# Side-chain substitutions in a nanobody against a DUF7344 protein

The target was a DUF7344 domain-containing protein from Natranaeroarchaeum.

Target sequence: MGTHGRPASTERRSLTSGSGKRTSEIIRLLAPRRRQRLVAILEKRPATIDRHVVARTLVTEESDTNVPGSAAVQRVEIDLHHNHLPALDEAGVVQYDPERGTVQLRDTSQVKRVLAMVDRQRGYSSGL

Starting nanobody, numbered sequentially along the chain: EVQLVESGGGLVQAGGSLRLSCVASGITISNHIMAWYRQPPGNERDWVATIYPDGTYYADSVKGRFTVSRDNAKNTLYLQMNSLEPEDTATYYCWDDTSLIWGQGTLVTVSS

This is the structural model for those sequences.
């Protein structure tokens, strides 16, 4: 049965994330508005970021205030820790360290493509 | 024009201290979320410390050795680095998280 050369590029090409999630599944995972804002915050920050910074930024944006209350920030941070960050980590969208309280957007072509699609569909100002 | 300019980097022996400064111009940083990041040679930029108007947070690797602060009158962010180790060798960057602006960096080399 032939010695056909396997196209090495086809077998090693990462058209999907290492987690195996399909692009359509990641797009659905990003349907919640808070998750869309969360990944937009991370996208503008190409390095590991403190979960507290994300929570404060979300409160500021969602409440349209520049003086977020500590209780509101804490509620958002709890929601991030228990709900959004674990889900996005499992899907290969972020790398979340719950013990250190840090998060980073994964730097993969699939994540970049999904975020570009979500941003265009929202019609949101990406300049925030 | 808006700029963040870091200074205070240099060569220091292990166990030594340095204070980095980040002077902001064209913006006022007094109520901003500001941070220090570092990029070791051949590696990605790592978070070091963040200062809020009402608090500070540190990466585990620098807790107890590094202190972030600011002087609102001078519009300047500081990073006091004590008990320096060779692993602290990196280019240090000032980051204004509120305005999404990077400084150009200052090199710290810690020799054993």
């Amino acid at each position: 049965m032939g010695t056909h050369g396997r196209p090495a590029s086809t077998e090693r090409r990462s058209l999907t994330s290492g987690s195996g999630k399909r692009t359509s599944e990641i797009i659905r995972l990003l349907a919640p508005r808070r998750r869309q804002r969360l990944v937009a915050i991370l996208e503008k920050r190409p390095a590991t970021i403190d979960r507290h910074v994300v929570a404060r930024t979300l409160v500021t944006e969602e409440s349209d205030t520049n003086v977020p209350g500590s209780a509101a920030v804490q509620r958002v941070e709890i929601d991030l820790h228990h709900n959004h960050l674990p889900a996005l980590d499992e899907a290969g969208v972020v790398q979340y360290d719950p013990e250190r309280g840090t998060v980073q957007l994964r730097d993969t072509s699939q994540v970049k493509r999904v975020l570009a699609m979500v941003d265009r569909q929202r019609g949101y100002s990406s300049g925030l | 024009e808006v700029q963040l300019v870091e200074s205070g980097g240099g060569l220091v022996q292990a166990g030594g201290s340095l204070r980095l400064s980040c002077v902001a111009s064209g913006i006022t940083i007094s109520n901003h979320i500001m941070a220090w990041y570092r990029q070791p040679p051949g590696n990605e930029r790592d978070w070091v410390a963040t200062i809020y108007p009402d608090g500070t947070y540190y990466a585990d690797s620098v807790k107890g050795r590094f202190t972030v602060s600011r002087d609102n009158a001078k519009n300047t962010l500081y990073l006091q680095m004590n008990s320096l180790e060779p692993e602290d060798t990196a280019t240090y960057y000032c980051w204004d998280d509120t305005s999404l602006i990077w400084g150009q960096g200052t090199l710290v080399t810690v020799s054993s």

All structures and binding outcomes here were predicted by computation, and none was measured.

## 1. Positions 52, 57 and 99

The first variant combined Y to T at position 52, Y to H at position 57 and S to N at position 99, and was predicted to bind far better than the starting nanobody. In CDR2, Y52 had lain against target H52, V53 and R56 and hydrogen-bonded to the V53 backbone. The smaller T52 touched only R56, while binder I33 and P53 gained contacts with V53 and R56 respectively, suggesting a closer fit.

Binder H57 kept the tyrosine's hydrogen bond to target H52, and position 99 in CDR3 made no lasting contact in either form. No substitution could be credited alone. All three entered the template, the design on which subsequent variants were built.

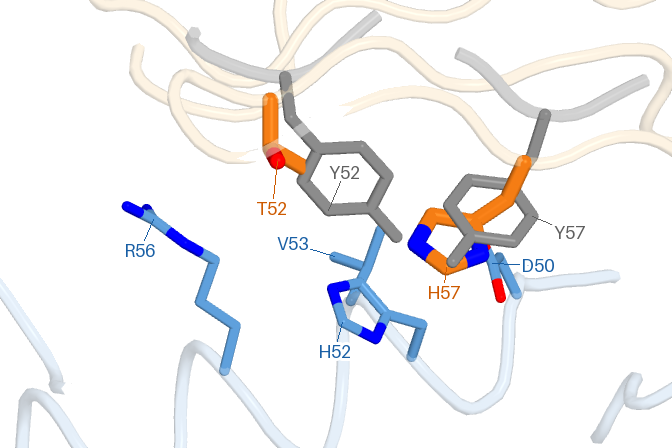
Y to T at position 52 and Y to H at position 57, with old side chains gray, new ones orange, and target D50, H52, V53 and R56 blue. Only one of the repeated predictions is pictured each time, with dashes for its possible hydrogen bonds; the text counts only contacts that most of the models share.

## 2. Position 52

T to E at position 52 was computed to be strongly unfavorable. Glutamate kept threonine's contact with target R56, adding a salt bridge to it and a hydrogen bond to target H52. These apparent gains left the outcome unexplained.

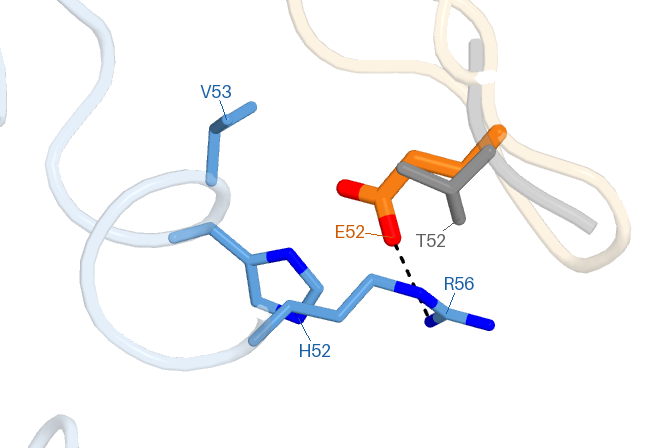
T to E at position 52, beside target H52, V53 and R56.

## 3. Positions 50, 52 and 53

Three CDR2 substitutions, T to L at position 50, T to Q at position 52 and P to D at position 53, made binding far less likely, by the model. Binder T50 had hydrogen-bonded to target D50, while T52 and P53 rested against target R56. No reliable complex emerged. Leucine lacks threonine's hydroxyl, but its effect was not isolated.

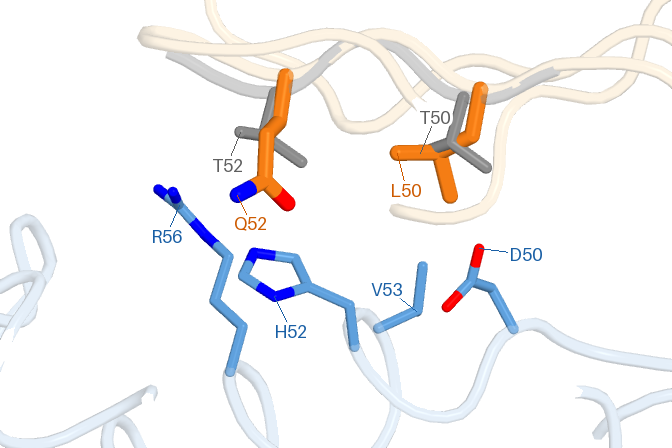
T to Q at position 52 and T to L at position 50, with target D50, H52, V53 and R56.

## 4. Position 33

With I to F at position 33, in CDR1, the nanobody was predicted to bind much more weakly. Isoleucine had packed against target V53, whereas the variant could not be placed with confidence. The rigid ring may have been too bulky there.

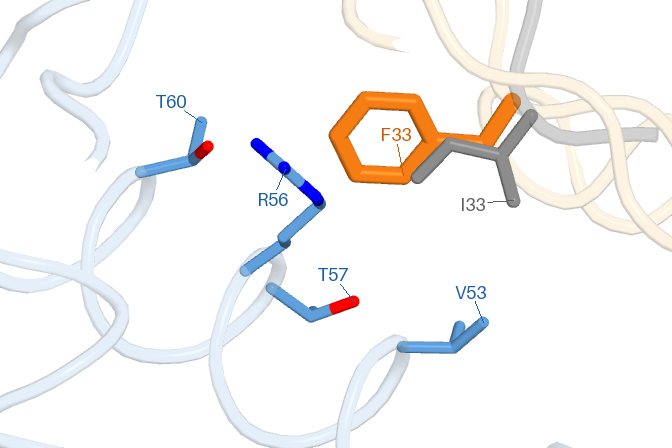
I to F at position 33, near target V53, R56, T57 and T60.

## 5. Position 57

The reversion H to Y at position 57 was predicted to bind far worse. Histidine had touched and hydrogen-bonded to target H52, and tyrosine left the binding geometry uncertain. This isolated one of the first variant's substitutions: in this template, the model preferred the smaller ring.

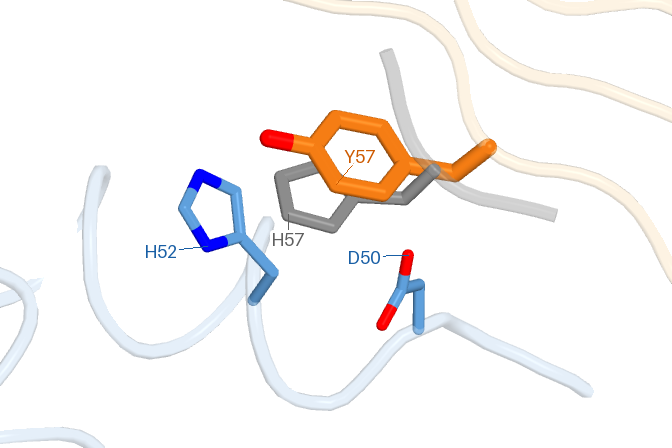
H to Y at position 57, beside target D50 and H52.

## 6. Position 100

In CDR3, L to T at position 100 was computed to be highly unfavorable. Leucine had leaned on target K44 and R45, but threonine only grazed K44. Lysine and arginine have long hydrocarbon stems, which leucine probably reached more easily.

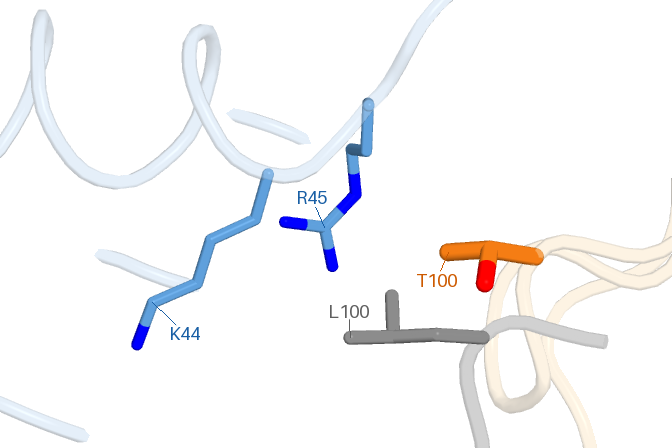
L to T at position 100, with target K44 and R45.

## 7. Positions 33, 50 and 97

A variant carrying I to L at position 33, T to V at position 50 and D to R at position 97 was far less likely to bind, by the model. Binder I33 and T50 had touched target V53, T50 had hydrogen-bonded to target D50, and D97 in CDR3 had paired with target R45. No dependable arrangement replaced these contacts. Charge repulsion and the missing hydroxyl were both plausible causes.

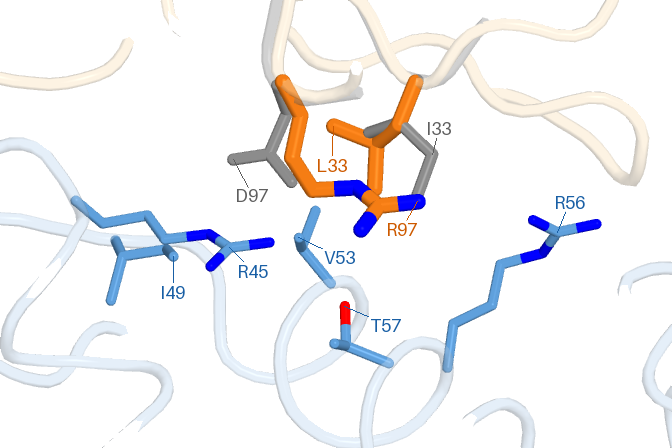
D to R at position 97 and I to L at position 33, overlaid on the template's pose, with target R45, I49, V53 and R56.

## 8. Positions 33, 50 and 100

Together, I to F at position 33, T to L at position 50 and L to F at position 100 gave much weaker predicted binding. The old residues had contacted target V53, D50, K44 and R45, but the new ones could not be reliably located. F33 had already been unfavorable alone and might have sufficed.

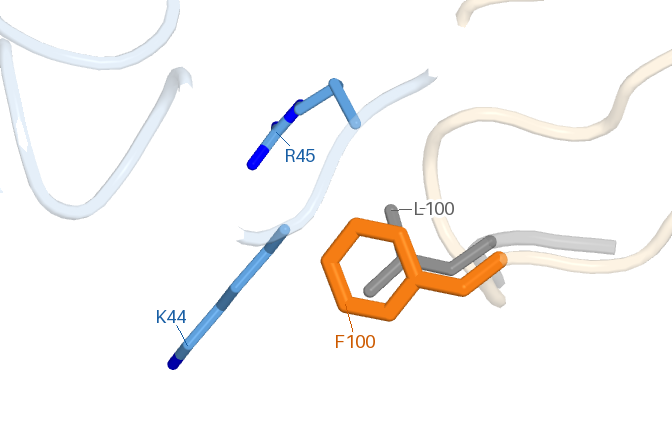
L to F at position 100, near target K44 and R45.

## 9. Position 33

After I to D at position 33, the nanobody was predicted to bind more tightly, and it became the template. Aspartate preserved isoleucine's contact with target V53 and added packing and a salt bridge with target R56. Nearby, binder D54 gained a hydrogen bond to target H52, and binder T50 settled against target D50. A short acid apparently suited this spot beside an arginine.

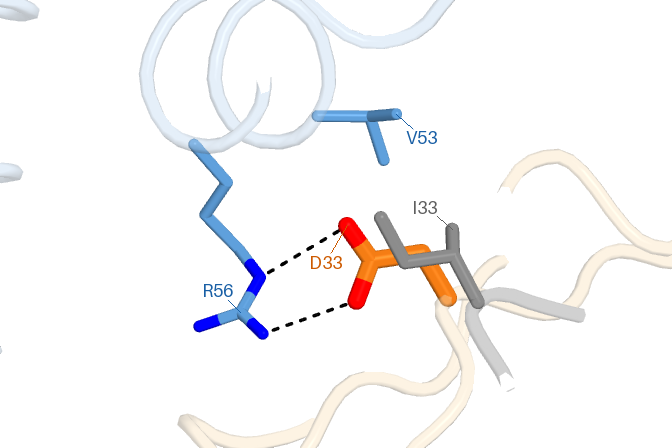
I to D at position 33, with target V53 and R56.

## 10. Position 59

A to M at position 59, in CDR2, was computed to be favorable and was carried forward. Both residues merely brushed target R100, and binder H57 lost its packing against target D50. The contacts did not account for the gain.

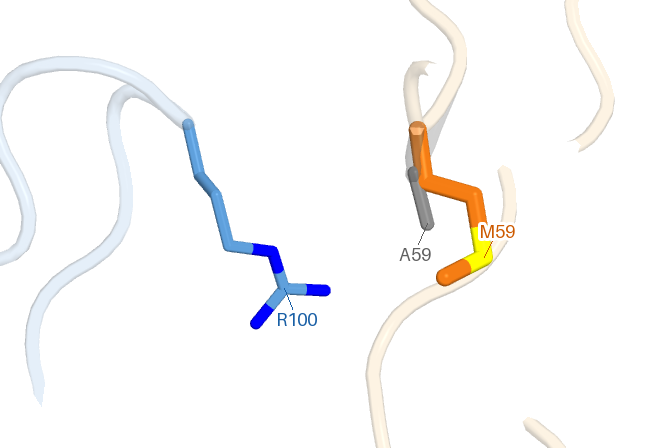
A to M at position 59, beside target R100.

## 11. Positions 33, 52 and 100

The combination of D to N at position 33, T to S at position 52 and L to Y at position 100 was predicted to bind far worse than the new template. Neutral N33 traded the salt bridge with target R56 for a hydrogen bond, and S52 scarcely reached that arginine. Y100 retained contact with target K44 and R45, while binder Y37 gained packing against target T48. A looser hold on R56 was a plausible cause, though the substitutions were not separated.

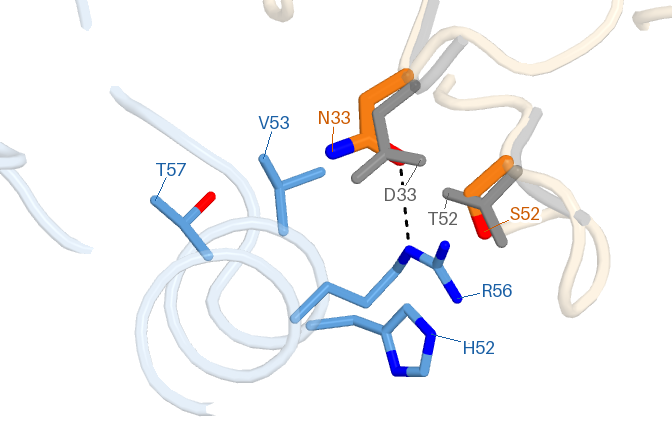
D to N at position 33 and T to S at position 52, with target H52, V53, R56 and T57.

## 12. Positions 52, 53 and 57

By the model, T to S at position 52, P to G at position 53 and H to E at position 57 made binding much less likely. Binder T52 and P53 had touched target R56, and H57 had by now formed a hydrogen bond to target D50. The variant found no convincing placement. Glycine may have loosened CDR2, or glutamate may have repelled D50.

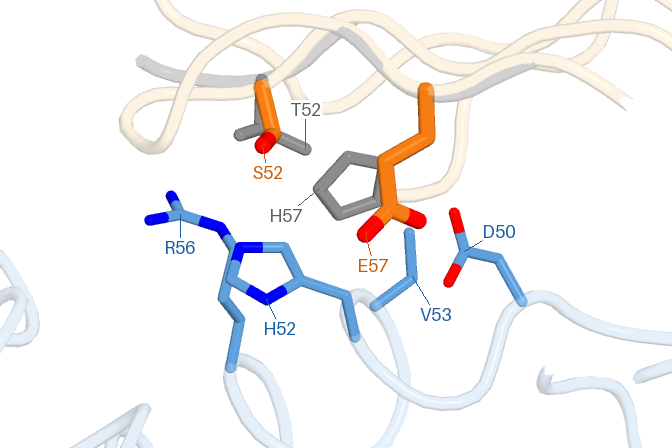
H to E at position 57 and T to S at position 52, superimposed on the template's pose, with target D50, H52, V53 and R56.

## 13. Position 100

Repeated on the current template, L to T at position 100 left predicted binding about the same, and leucine was kept. Threonine lost the packing against target K44 but this time held on to R45. That may explain the contrast with variant 6: the cost of a substitution depended on the rest of the binder.

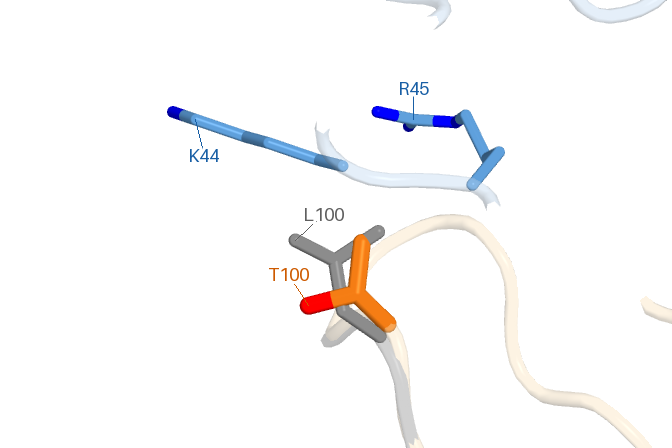
L to T at position 100, beside target K44 and R45.

## 14. Position 33

D to Y at position 33 was computed to be very unfavorable. Tyrosine touched and hydrogen-bonded to target R56 but gave up the salt bridge and the contact with target V53. As with phenylalanine, a large ring seemed to fit poorly.

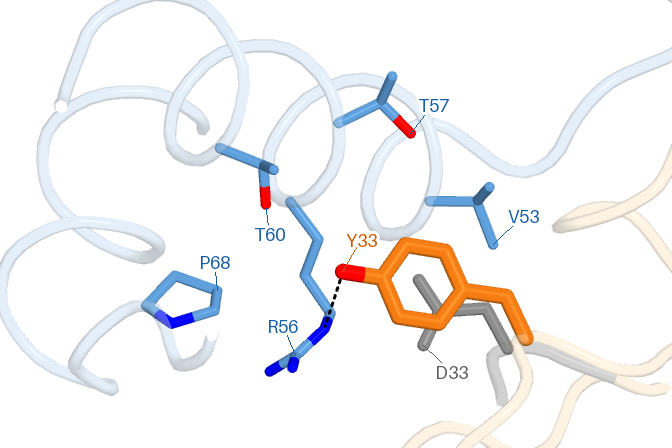
D to Y at position 33, near target V53, R56, T57, T60 and P68.

## 15. Position 97

The variant with D to T at position 97 was predicted to bind far more weakly. Contact with target V53 survived, but the packing and salt bridge with target R45 gave way to a backbone hydrogen bond. The negative charge therefore appeared important.

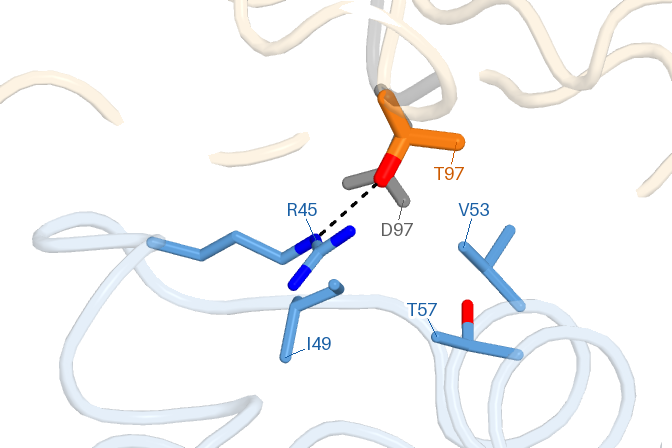
D to T at position 97, with target R45, I49, V53 and T57.

## 16. Position 97

D to E at position 97 was predicted to bind worse, though less severely than threonine. Glutamate kept the salt bridge to target R45 and the contact with V53, but no longer packed against R45. Its extra methylene probably made the fit less snug.

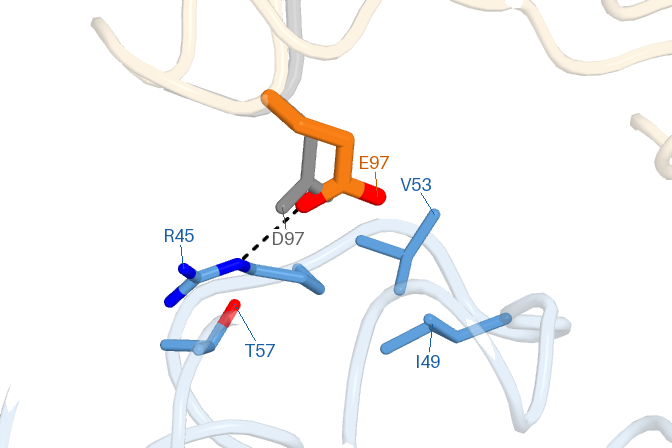
D to E at position 97, near target R45, I49, V53 and T57.

## 17. Position 50

With T to R at position 50, the nanobody was less likely to bind, by the model. Arginine replaced the hydrogen bond to target D50 with a salt bridge and spread across target H52 and V53. Binder H57, however, lost its contacts with D50 and H52, suggesting that the long side chain had displaced a useful neighbor.

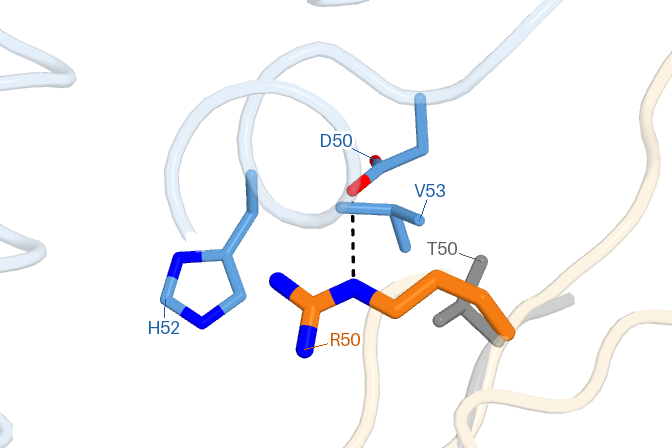
T to R at position 50, beside target D50, H52 and V53.

## 18. Position 53

P to E at position 53 was computed to be unfavorable. Proline had rested against target R56, whereas glutamate only skimmed target R56 and V67 and formed no salt bridge. Proline's packing, and perhaps its rigidity, seemed worth more than another charge.

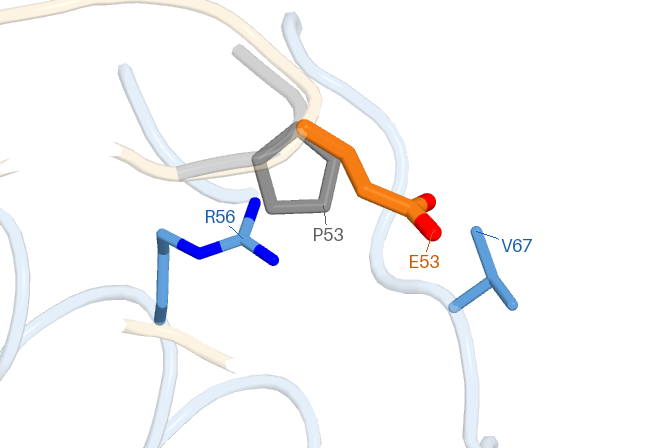
P to E at position 53, with target R56 and V67.

## The final design and what the target wants

The best design was variant 10, predicted to bind far better than the starting nanobody. It carried I to D at position 33, Y to T at position 52, Y to H at position 57, A to M at position 59 and S to N at position 99.

Final sequence: EVQLVESGGGLVQAGGSLRLSCVASGITISNHDMAWYRQPPGNERDWVATITPDGTHYMDSVKGRFTVSRDNAKNTLYLQMNSLEPEDTATYYCWDDTNLIWGQGTLVTVSS

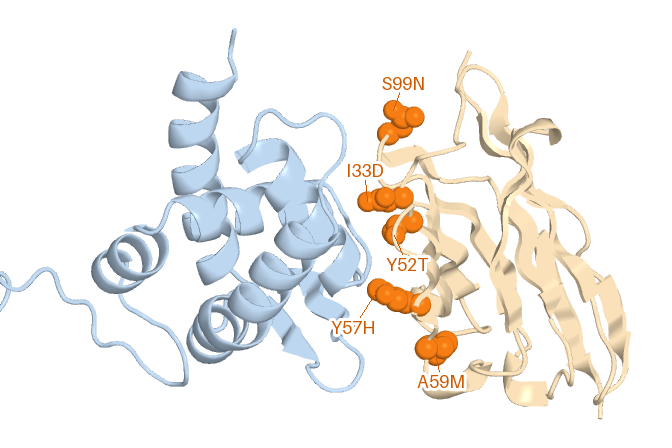
The final complex, with the target pale blue, the binder pale orange and side chains that differ from the start as orange spheres.

The predictions favored short acids facing the target's arginines, above all binder D33 against R56 and binder D97 against R45. Around target D50, H52 and R56, they favored compact CDR2 residues: T50 and H57 for hydrogen bonds, and T52 and P53 for packing, with D54 supplying another salt bridge. Leucine was the safer choice at binder position 100, and M59 was preferred for unclear reasons.

The binder's framework also contributed, although it was never varied. Y37 hydrogen-bonded to the backbone of target T48, D46 paired with target R100, W47 covered target D50 and T102, and W102 lay on target P46 and A47.

The predictions argued against aromatic rings at binder position 33, tyrosine at 57, arginine at 50, glutamate at 52 or 53, and neutralizing or lengthening the acid at 97. They favored a new salt bridge where a short side chain supplied it and the neighboring contacts stayed intact.